# Designing a minibinder for a Cupriavidus universal stress protein

Our target is a universal stress protein from Cupriavidus.

Target sequence: MYQTILVAVDGSDCGDLALAEAIRLAAVCKAKLEIVHVVDNSYLKYDMGYGNLGDLRSDLIKAGRKLLAQAQAQARAARVACHTELVDEILALGDIAMAINDAVQRVHADLVVVGTHGRRGVRRLVMGSVAQGLLCESKVPVLLVRAPGATASR

Starting binder: SFYDFFKRLKKNMSKKQFKQALKDFGVIARFIAKAKGKNPDEIPDDYDSDSEDDDDKLIKLFSYYLN

Backbone model:
């Protein structure tokens, strides 16, 4: 039985489905839910002169906090004990899987839940780089949640 | 200005590198647009055109949604 479940959210369809599944599983296990959003700082590789993109990081943080607030409300509506965290690690330069693994270790999660694709995923038959990185690096079970195929069966 | 930023990027990298930059910023623009209550579906996800006019249209569009 899981005691601390970490779910990574990014506002994508797969990420939203991963959140819903993590909430259901946490409710059944009576587990704490750690809801994490990692700010995508990969744009910094294009900014050699800092200052042109300063407002972009602020907007990304604001968007991430809004996403976490919505996720927290969803977990609370399901009566799941939860905590949210925004991770803004510039040194990772977009290594989101590493940031998720660091959060897993920090909160002592015994399960990590992610979508098979994030905001970058448009190819449903190929896993996104975050899911792949977690499978290679995670020391705890990984629950991958995928969106159904197009409109085939709903 | 994001317009000036993207024009500078285009000028200082290969066409292939610039298309990758557009893909990277498209992801960011859609995320921010959704948070601002704009329609992220108006931001295209295919940037493989070789047309200079298409690049300019994308640059203007990204500048609108990032501002």
């Amino acid at each position: 039985m899981y005691q601390t479940i970490l779910v990574a959210v990014d506002g994508s369809d797969c990420g939203d489905l991963a959140l819903a599944e993590a909430i259901r599983l946490a409710a059944v296990c009576k587990a704490k839910l750690e809801i994490v959003h990692v700010v995508d700082n990969s744009y910094l590789k294009y900014d050699m002169g800092y200052g042109n993109l300063g407002d972009l990081r602020s907007d990304l943080i604001k968007a991430g906090r809004k996403l976490l607030a919505q996720a927290q409300a969803q977990a609370r509506a399901a009566r799941v004990a939860c905590h949210t965290e925004l991770v803004d690690e510039i040194l990772a330069l977009g290594d989101i899987a590493m940031a998720i693994n660091d959060a897993v270790q920090r909160v002592h999660a015994d399960l990590v839940v992610v979508g098979t694709h994030g905001r970058r995923g448009v190819r449903r038959l190929v896993m996104g780089s975050v899911a792949q990185g977690l499978l290679c690096e995670s020391k705890v079970p990984v629950l991958l949640v995928r969106a159904p195929g197009a409109t085939a069966s709903r | 200005s994001f317009y000036d930023f993207f024009k500078r990027l285009k000028k200082n990298m290969s066409k292939k590198q610039f298309k990758q930059a557009l893909k990277d910023f498209g992801v960011i623009a859609r995320f921010i647009a959704k948070a601002k209550g704009k329609n992220p579906d108006e931001i295209p996800d295919d940037y493989d055109s070789d047309s200079e006019d298409d690049d300019d249209k994308l640059i203007k569009l990204f500048s609108y949604y990032l501002n």

Every structure and binding outcome here comes from computation, not from experiment.

## 1. D45L/F62L

We begin with D45L/F62L, and the predicted effect is positive. Leu45, in a binder loop, only grazes target Arg119, while position 62 in helix 3 has no stable contact before or after. Elsewhere, binder Phe5 gains target Met48 and binder Arg8 hydrogen-bonds to target Asn52, although binder Lys36 loses its salt bridge to target Asp59. These contacts offer no clear explanation. Both mutations enter the template, our best design so far.

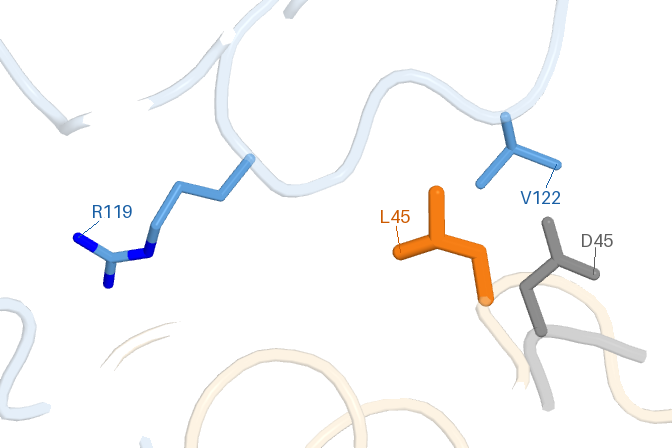
D45L near target Arg119 and Val122, with the old side chain gray, the new one orange and target residues blue. Only one of the repeated predictions is pictured each time, with dashes for its possible hydrogen bonds; the text goes by what most predictions agree on, which may be fewer bonds.

## 2. F2Y/K34H

F2Y/K34H has a negative predicted effect. In helix 1, Tyr2 keeps phenylalanine's contact with target Leu53 but loses Leu56. In helix 2, Lys34 reached the target's Gly11 backbone and Asp16, and histidine holds neither. It may be too short and too weakly charged, though either mutation could be responsible. We keep the template.

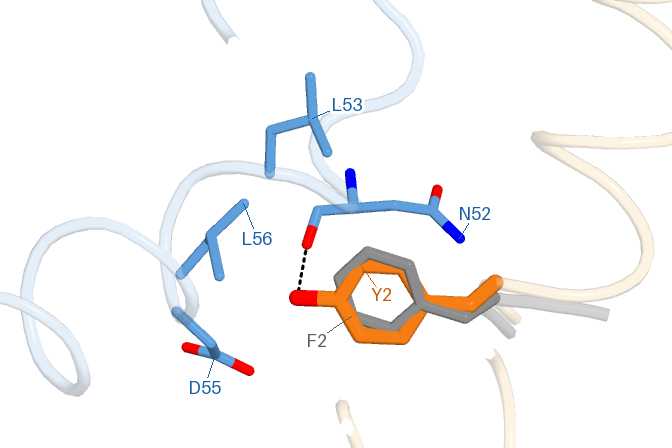
F2Y with target Asn52, Leu53, Asp55 and Leu56.

## 3. V27F/I32Y

Next comes V27F/I32Y, both in helix 2, and the predicted effect is strongly negative. Phe27 lies against target Arg119 and Arg120, as valine did. Tyr32 adds a hydrogen bond to target Asp59 but gives up isoleucine's packing against Leu60. Perhaps the rings are too bulky here; the new bond does not rescue the candidate.

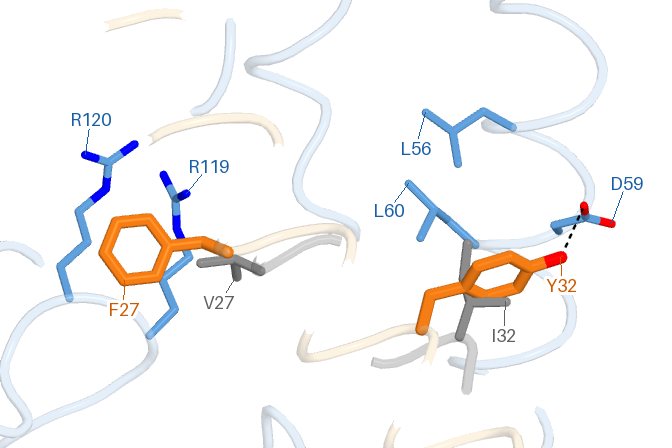
V27F and I32Y among target Leu56, Asp59, Leu60, Arg119 and Arg120.

## 4. I28F/F31E

With I28F/F31E, the predicted effect is neutral. On helix 2, Phe28 keeps target Tyr43 and Leu56 and also reaches Asp40 and Leu60. Glu31 forms a salt bridge with target Arg119 but surrenders the old ring's contacts with His37, Ala63 and Leu67. Gains and losses may cancel, and the template stands.

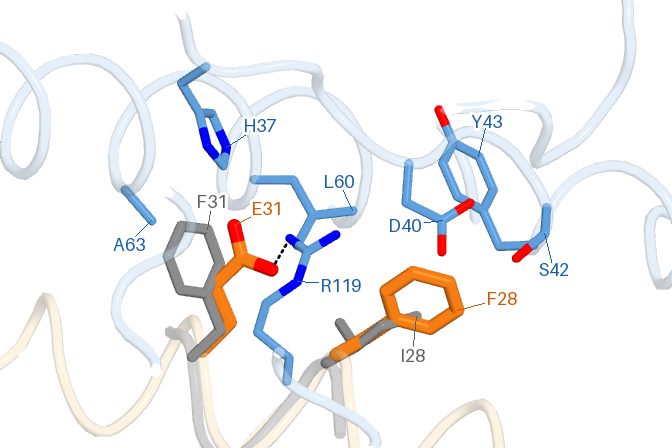
I28F and F31E with target His37, Tyr43, Leu60, Ala63 and Arg119.

## 5. R8K/D24P/L45R/D46S

For R8K/D24P/L45R/D46S, the prediction is negative. Look at Asp24 in helix 2: it forms salt bridges with target Lys45 and Arg120 and a hydrogen bond to Tyr46. Proline keeps only the Tyr46 packing and can distort a helix. Lys8, in helix 1, also loses target Met48 and Asn52, while the binder's loop positions 45 and 46 hardly engage. Proline is a plausible culprit, but we cannot isolate it.

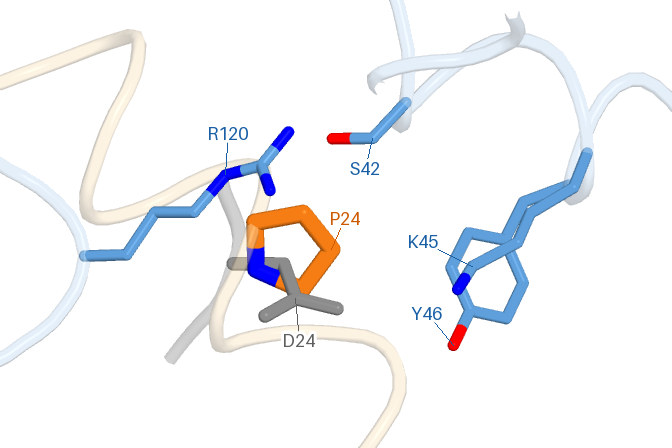
D24P beside target Ser42, Lys45, Tyr46 and Arg120.

## 6. I28Y

Now take I28Y alone: the predicted effect is positive. Tyrosine preserves isoleucine's packing against target Tyr43 and Leu56 and adds hydrogen bonds to Ser42 and the Tyr43 backbone. We can infer that this site suits a ring with a polar tip, enough to outweigh losses such as the bond from binder Arg8 to target Asn52. This candidate becomes the template.

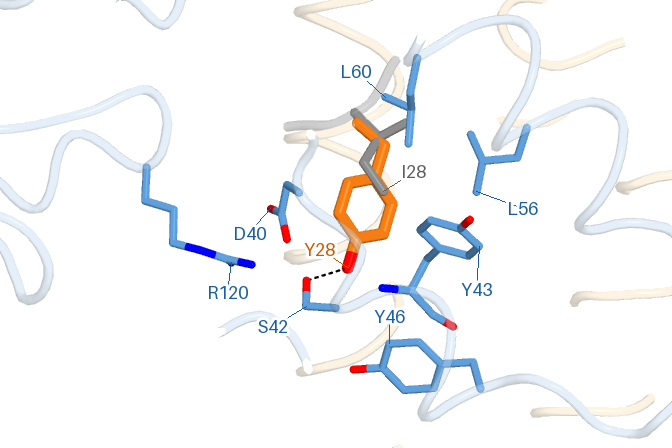
I28Y among target residues including Ser42, Tyr43 and Leu56.

## 7. M13L/S51D

M13L/S51D leaves predicted binding essentially unchanged. Both positions are in binder loops. Leucine rests against target Tyr46 as methionine did, suggesting that either hydrophobic chain serves, and position 51 stays out of steady contact. Neither mutation is adopted here.

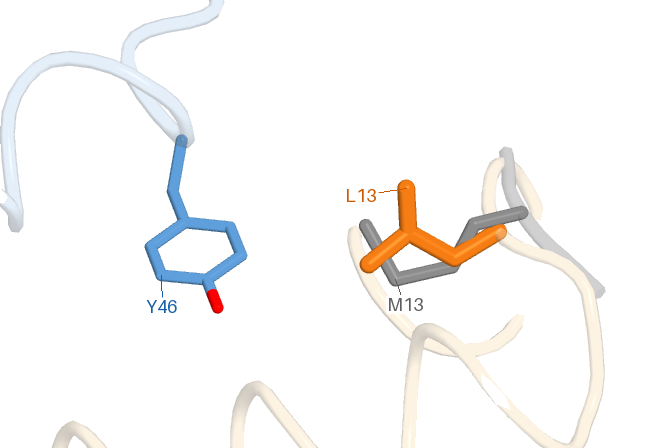
M13L next to target Tyr46.

## 8. D48E

The predicted effect of D48E is negligible. This binder loop residue keeps its charge and has no lasting contact with the target in either form, so we retain aspartate.

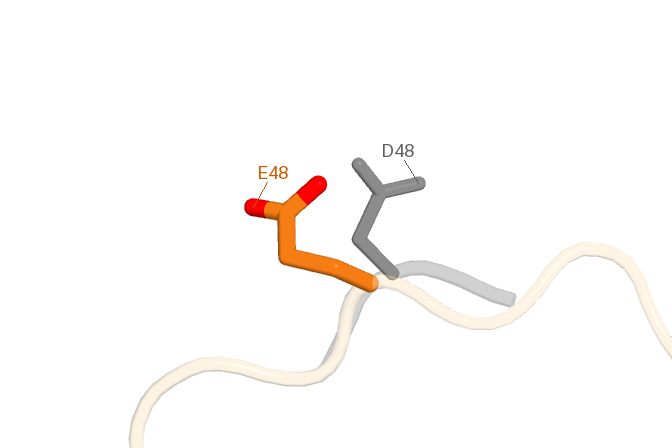
D48E, with no target residue close enough to show.

## 9. Q17E

Q17E also comes out neutral in the prediction. It adds a negative charge to helix 2, but neither glutamine nor glutamate finds a steady partner on the target. The template is unchanged.

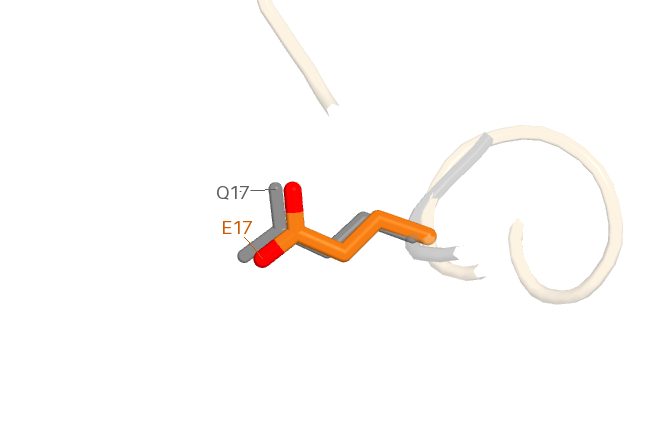
Q17E, with no target residue within drawing range.

## 10. D4N/K23R/E42P/S51D

Here we have D4N/K23R/E42P/S51D, with a positive predicted effect. Position 4 is in helix 1, position 23 in helix 2, and the others in loops. None holds a stable contact with the target before or after, so contacts do not explain the gain. Altered charge or loop stiffness might contribute, but that is speculation. All four mutations join the template.

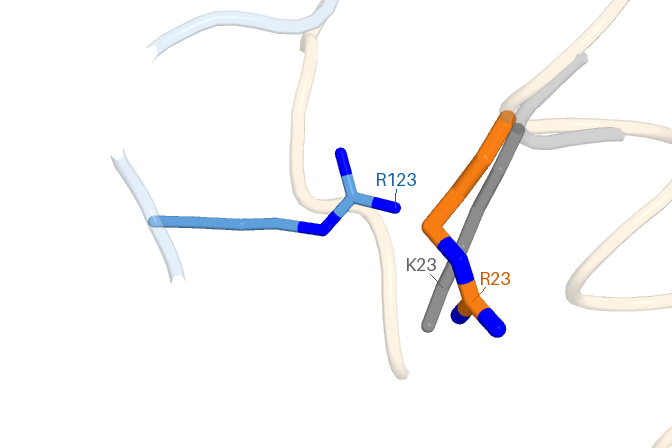
K23R and target Arg123.

## 11. F2L/L9D

F2L/L9D, both in helix 1, gives a negative predicted effect. Position 2 brushes the target only lightly with either residue. Leu9, however, sat against target Tyr46 and Met48, whereas aspartate merely grazes Asp47. Placing a negative charge beside hydrophobic groups and another acid may be costly. We discard the pair.

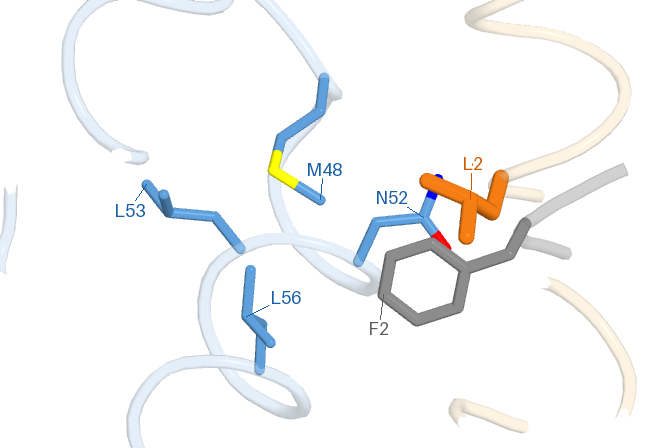
F2L near target Met48, Asn52, Leu53 and Leu56.

## 12. F5N/F25I/A35Q/L66F

The predicted effect of F5N/F25I/A35Q/L66F is sharply negative. In helix 1, Asn5 trades target Met48 and Leu53 for Tyr50. In helix 2, Phe25 spanned target Tyr46, Leu53 and Leu56, while isoleucine only skims Tyr46. Gln35 adds target Leu67, and Phe66 in helix 3 settles against target Leu56. Those additions apparently cannot offset removing the rings from the hydrophobic patch, though the blame cannot be divided.

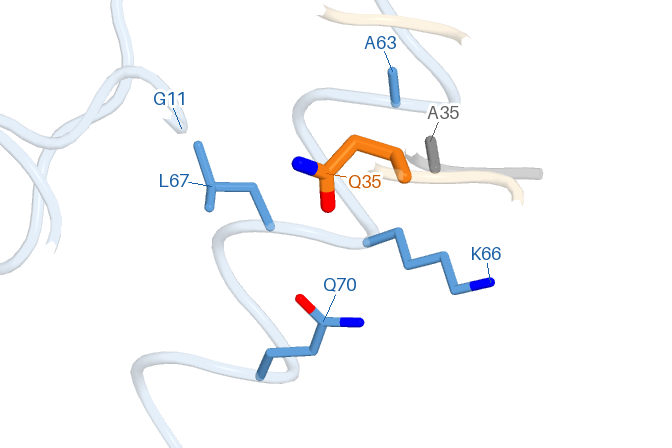
A35Q with target Gly11, Ala63, Lys66, Leu67 and Gln70.

## 13. Q20D/F25V/K36E/L45G

For Q20D/F25V/K36E/L45G, we again get a large negative predicted effect. Valine holds none of Phe25's contacts, and reversing the charge at position 36 in helix 2 breaks the salt bridge to target Asp59. Binder positions 20 and 45 were marginal contacts already. Both candidates that shrink Phe25 fare badly, which suggests its ring matters, although each carries other mutations.

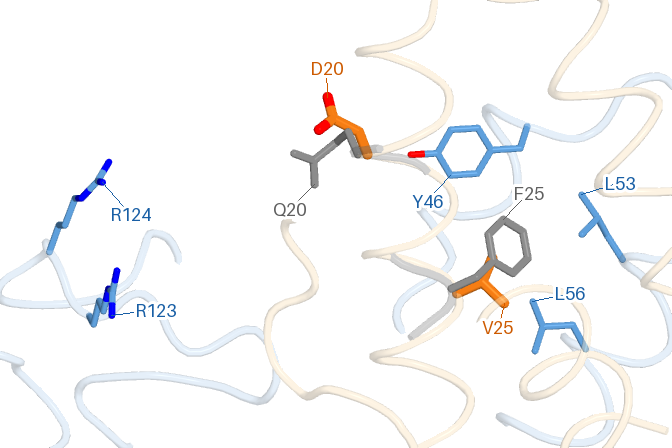
F25V and Q20D with target Tyr46, Leu53, Leu56, Arg123 and Arg124.

## 14. F2L/R8V

F2L/R8V makes no appreciable predicted difference, so the template stays. Leu2 remains on the fringe, and Val8 touches target Met48 as arginine did, apparently needing no charge for that. Since F2L is tolerated here, L9D becomes the likelier cause of the loss in candidate 11.

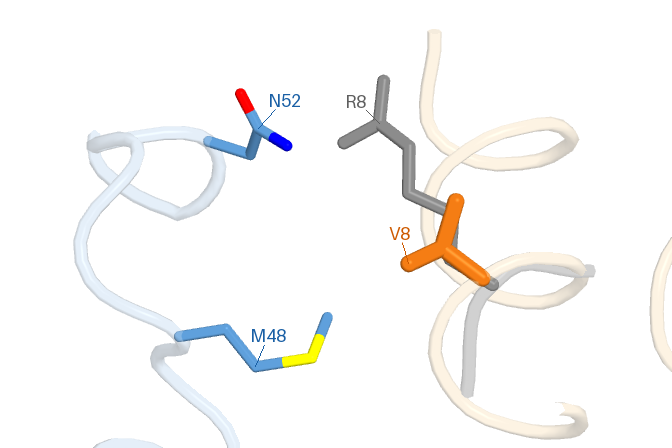
R8V beside target Met48 and Asn52.

## 15. A21K

Consider A21K by itself: its predicted effect is strongly negative. Ala21, in helix 2, fits against target Tyr46. Lysine keeps that contact and adds a hydrogen bond, but binder Met13 loses Tyr46, and binder Asp24 loses its bonds to target Tyr46 and Lys45. The long side chain seems to crowd its neighbours out. We keep alanine.

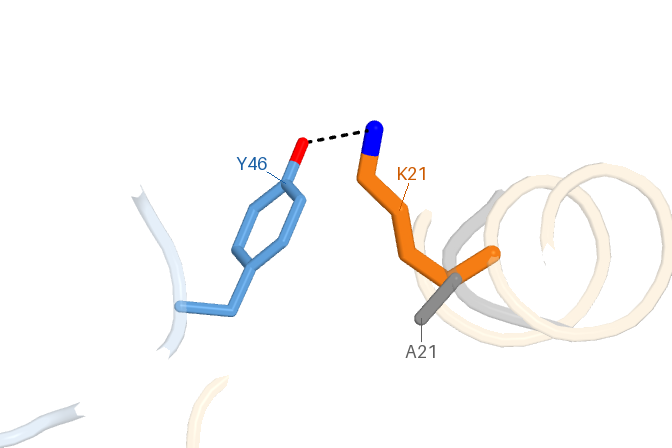
A21K against target Tyr46.

## 16. V27W

With V27W, the predicted effect is negative. Tryptophan keeps target Arg119 and reaches Ser12, but lets go of Arg120. Binder Phe31 also loses target Gly64 and Arg119, and the bridge from binder Lys36 to target Asp59 disappears. Together with candidate 3, this suggests a large ring fits poorly at position 27. Valine stays.

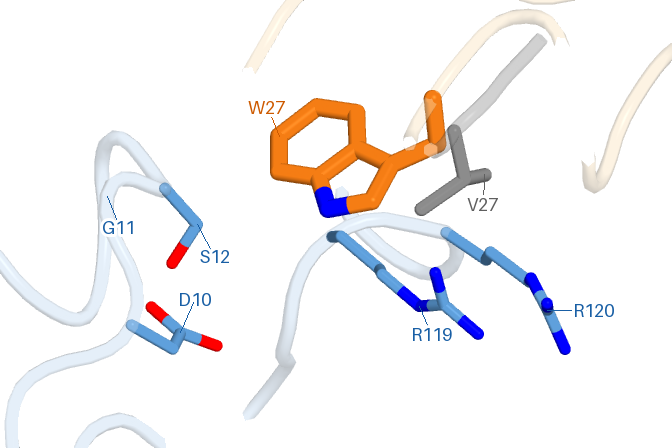
V27W among target Asp10, Gly11, Ser12, Arg119 and Arg120.

## 17. L9M/A21V

L9M/A21V comes out negative in the prediction. Met9 retains target Met48 but loses Tyr46. Val21 still touches target Tyr46, yet binder Met13 loses it, just as with A21K. Crowding at position 21 would fit both results, though L9M may contribute. Neither mutation is kept.

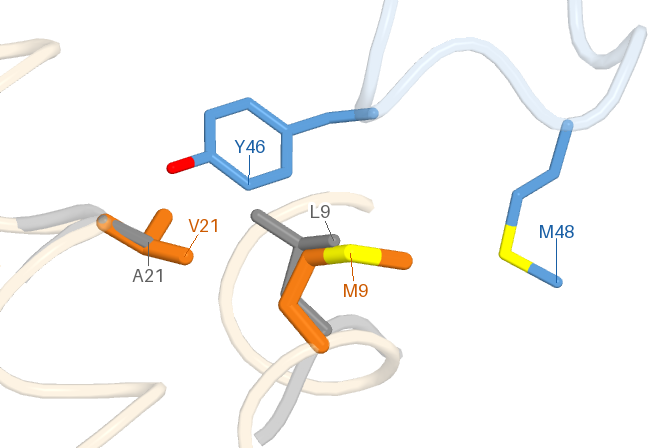
L9M and A21V with target Tyr46 and Met48.

## 18. L9Q

For L9Q, the predicted effect is neutral, and the template stands. Glutamine loses target Met48 and only brushes Tyr46. Leucine's packing therefore looks dispensable, and the trouble with aspartate may have been its charge more than the lost contacts.

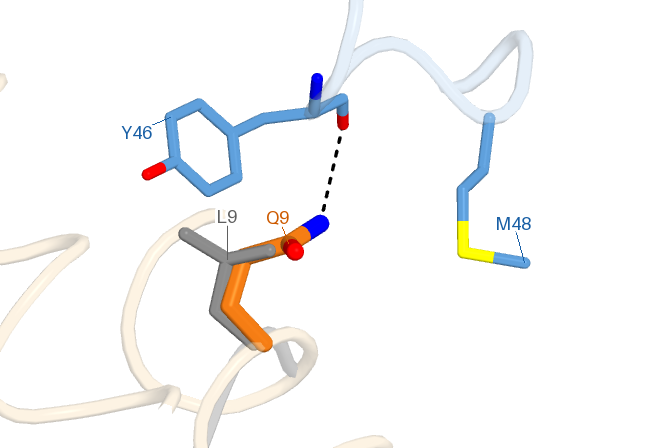
L9Q near target Tyr46 and Met48.

## What this target wants

Our best design is candidate 10, carrying D4N/K23R/I28Y/E42P/D45L/S51D/F62L. Its predicted binding is far better than the starting binder's, and its interface is modelled with confidence.

Final binder: SFYNFFKRLKKNMSKKQFKQALRDFGVYARFIAKAKGKNPDPIPLDYDSDDEDDDDKLIKLLSYYLN

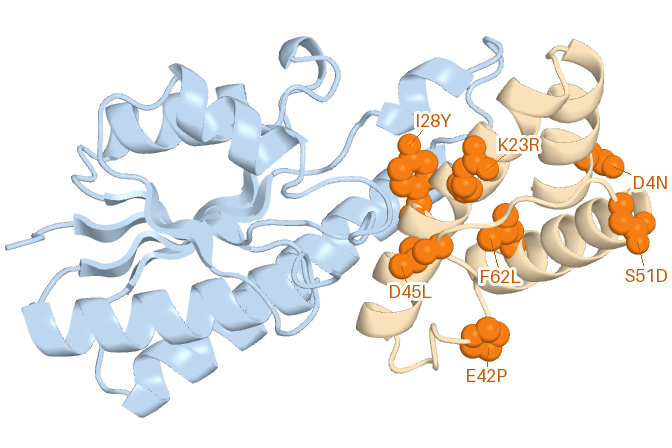
The final complex, with the target pale blue, the binder pale orange and the mutated side chains as orange spheres.

So what do the predictions favor? Binder helix 2 carries most of the interface. The clearest preference is tyrosine at 28, packing against target Tyr43 and Leu56 while hydrogen-bonding to Ser42 and the Tyr43 backbone. Less directly, they support phenylalanine at 25 over target Tyr46, Leu53 and Leu56, and compact hydrophobic residues at 27 and 32. Binder Phe31 covers target His37, Ala63 and Leu67, although glutamate is tolerated there alongside I28F.

Around target Tyr46, the predictions favor a small residue at binder position 21, with methionine or leucine at 13. From helix 1, Phe5 covers target Met48 and Leu53, while positions 2, 8 and 9 allow some variation.

The polar contacts worth preserving, on evidence from combined mutations, join binder Asp24 to target Lys45, Tyr46 and Arg120, binder Lys34 to the target's Gly11 backbone, and binder Lys36 to target Asp59.

The predictions argue against bulk at binder positions 21 and 27 and, less certainly, against shrinking 25, proline at 24 or aspartate at 9. They also caution against a new hydrogen bond that costs the contacts around it.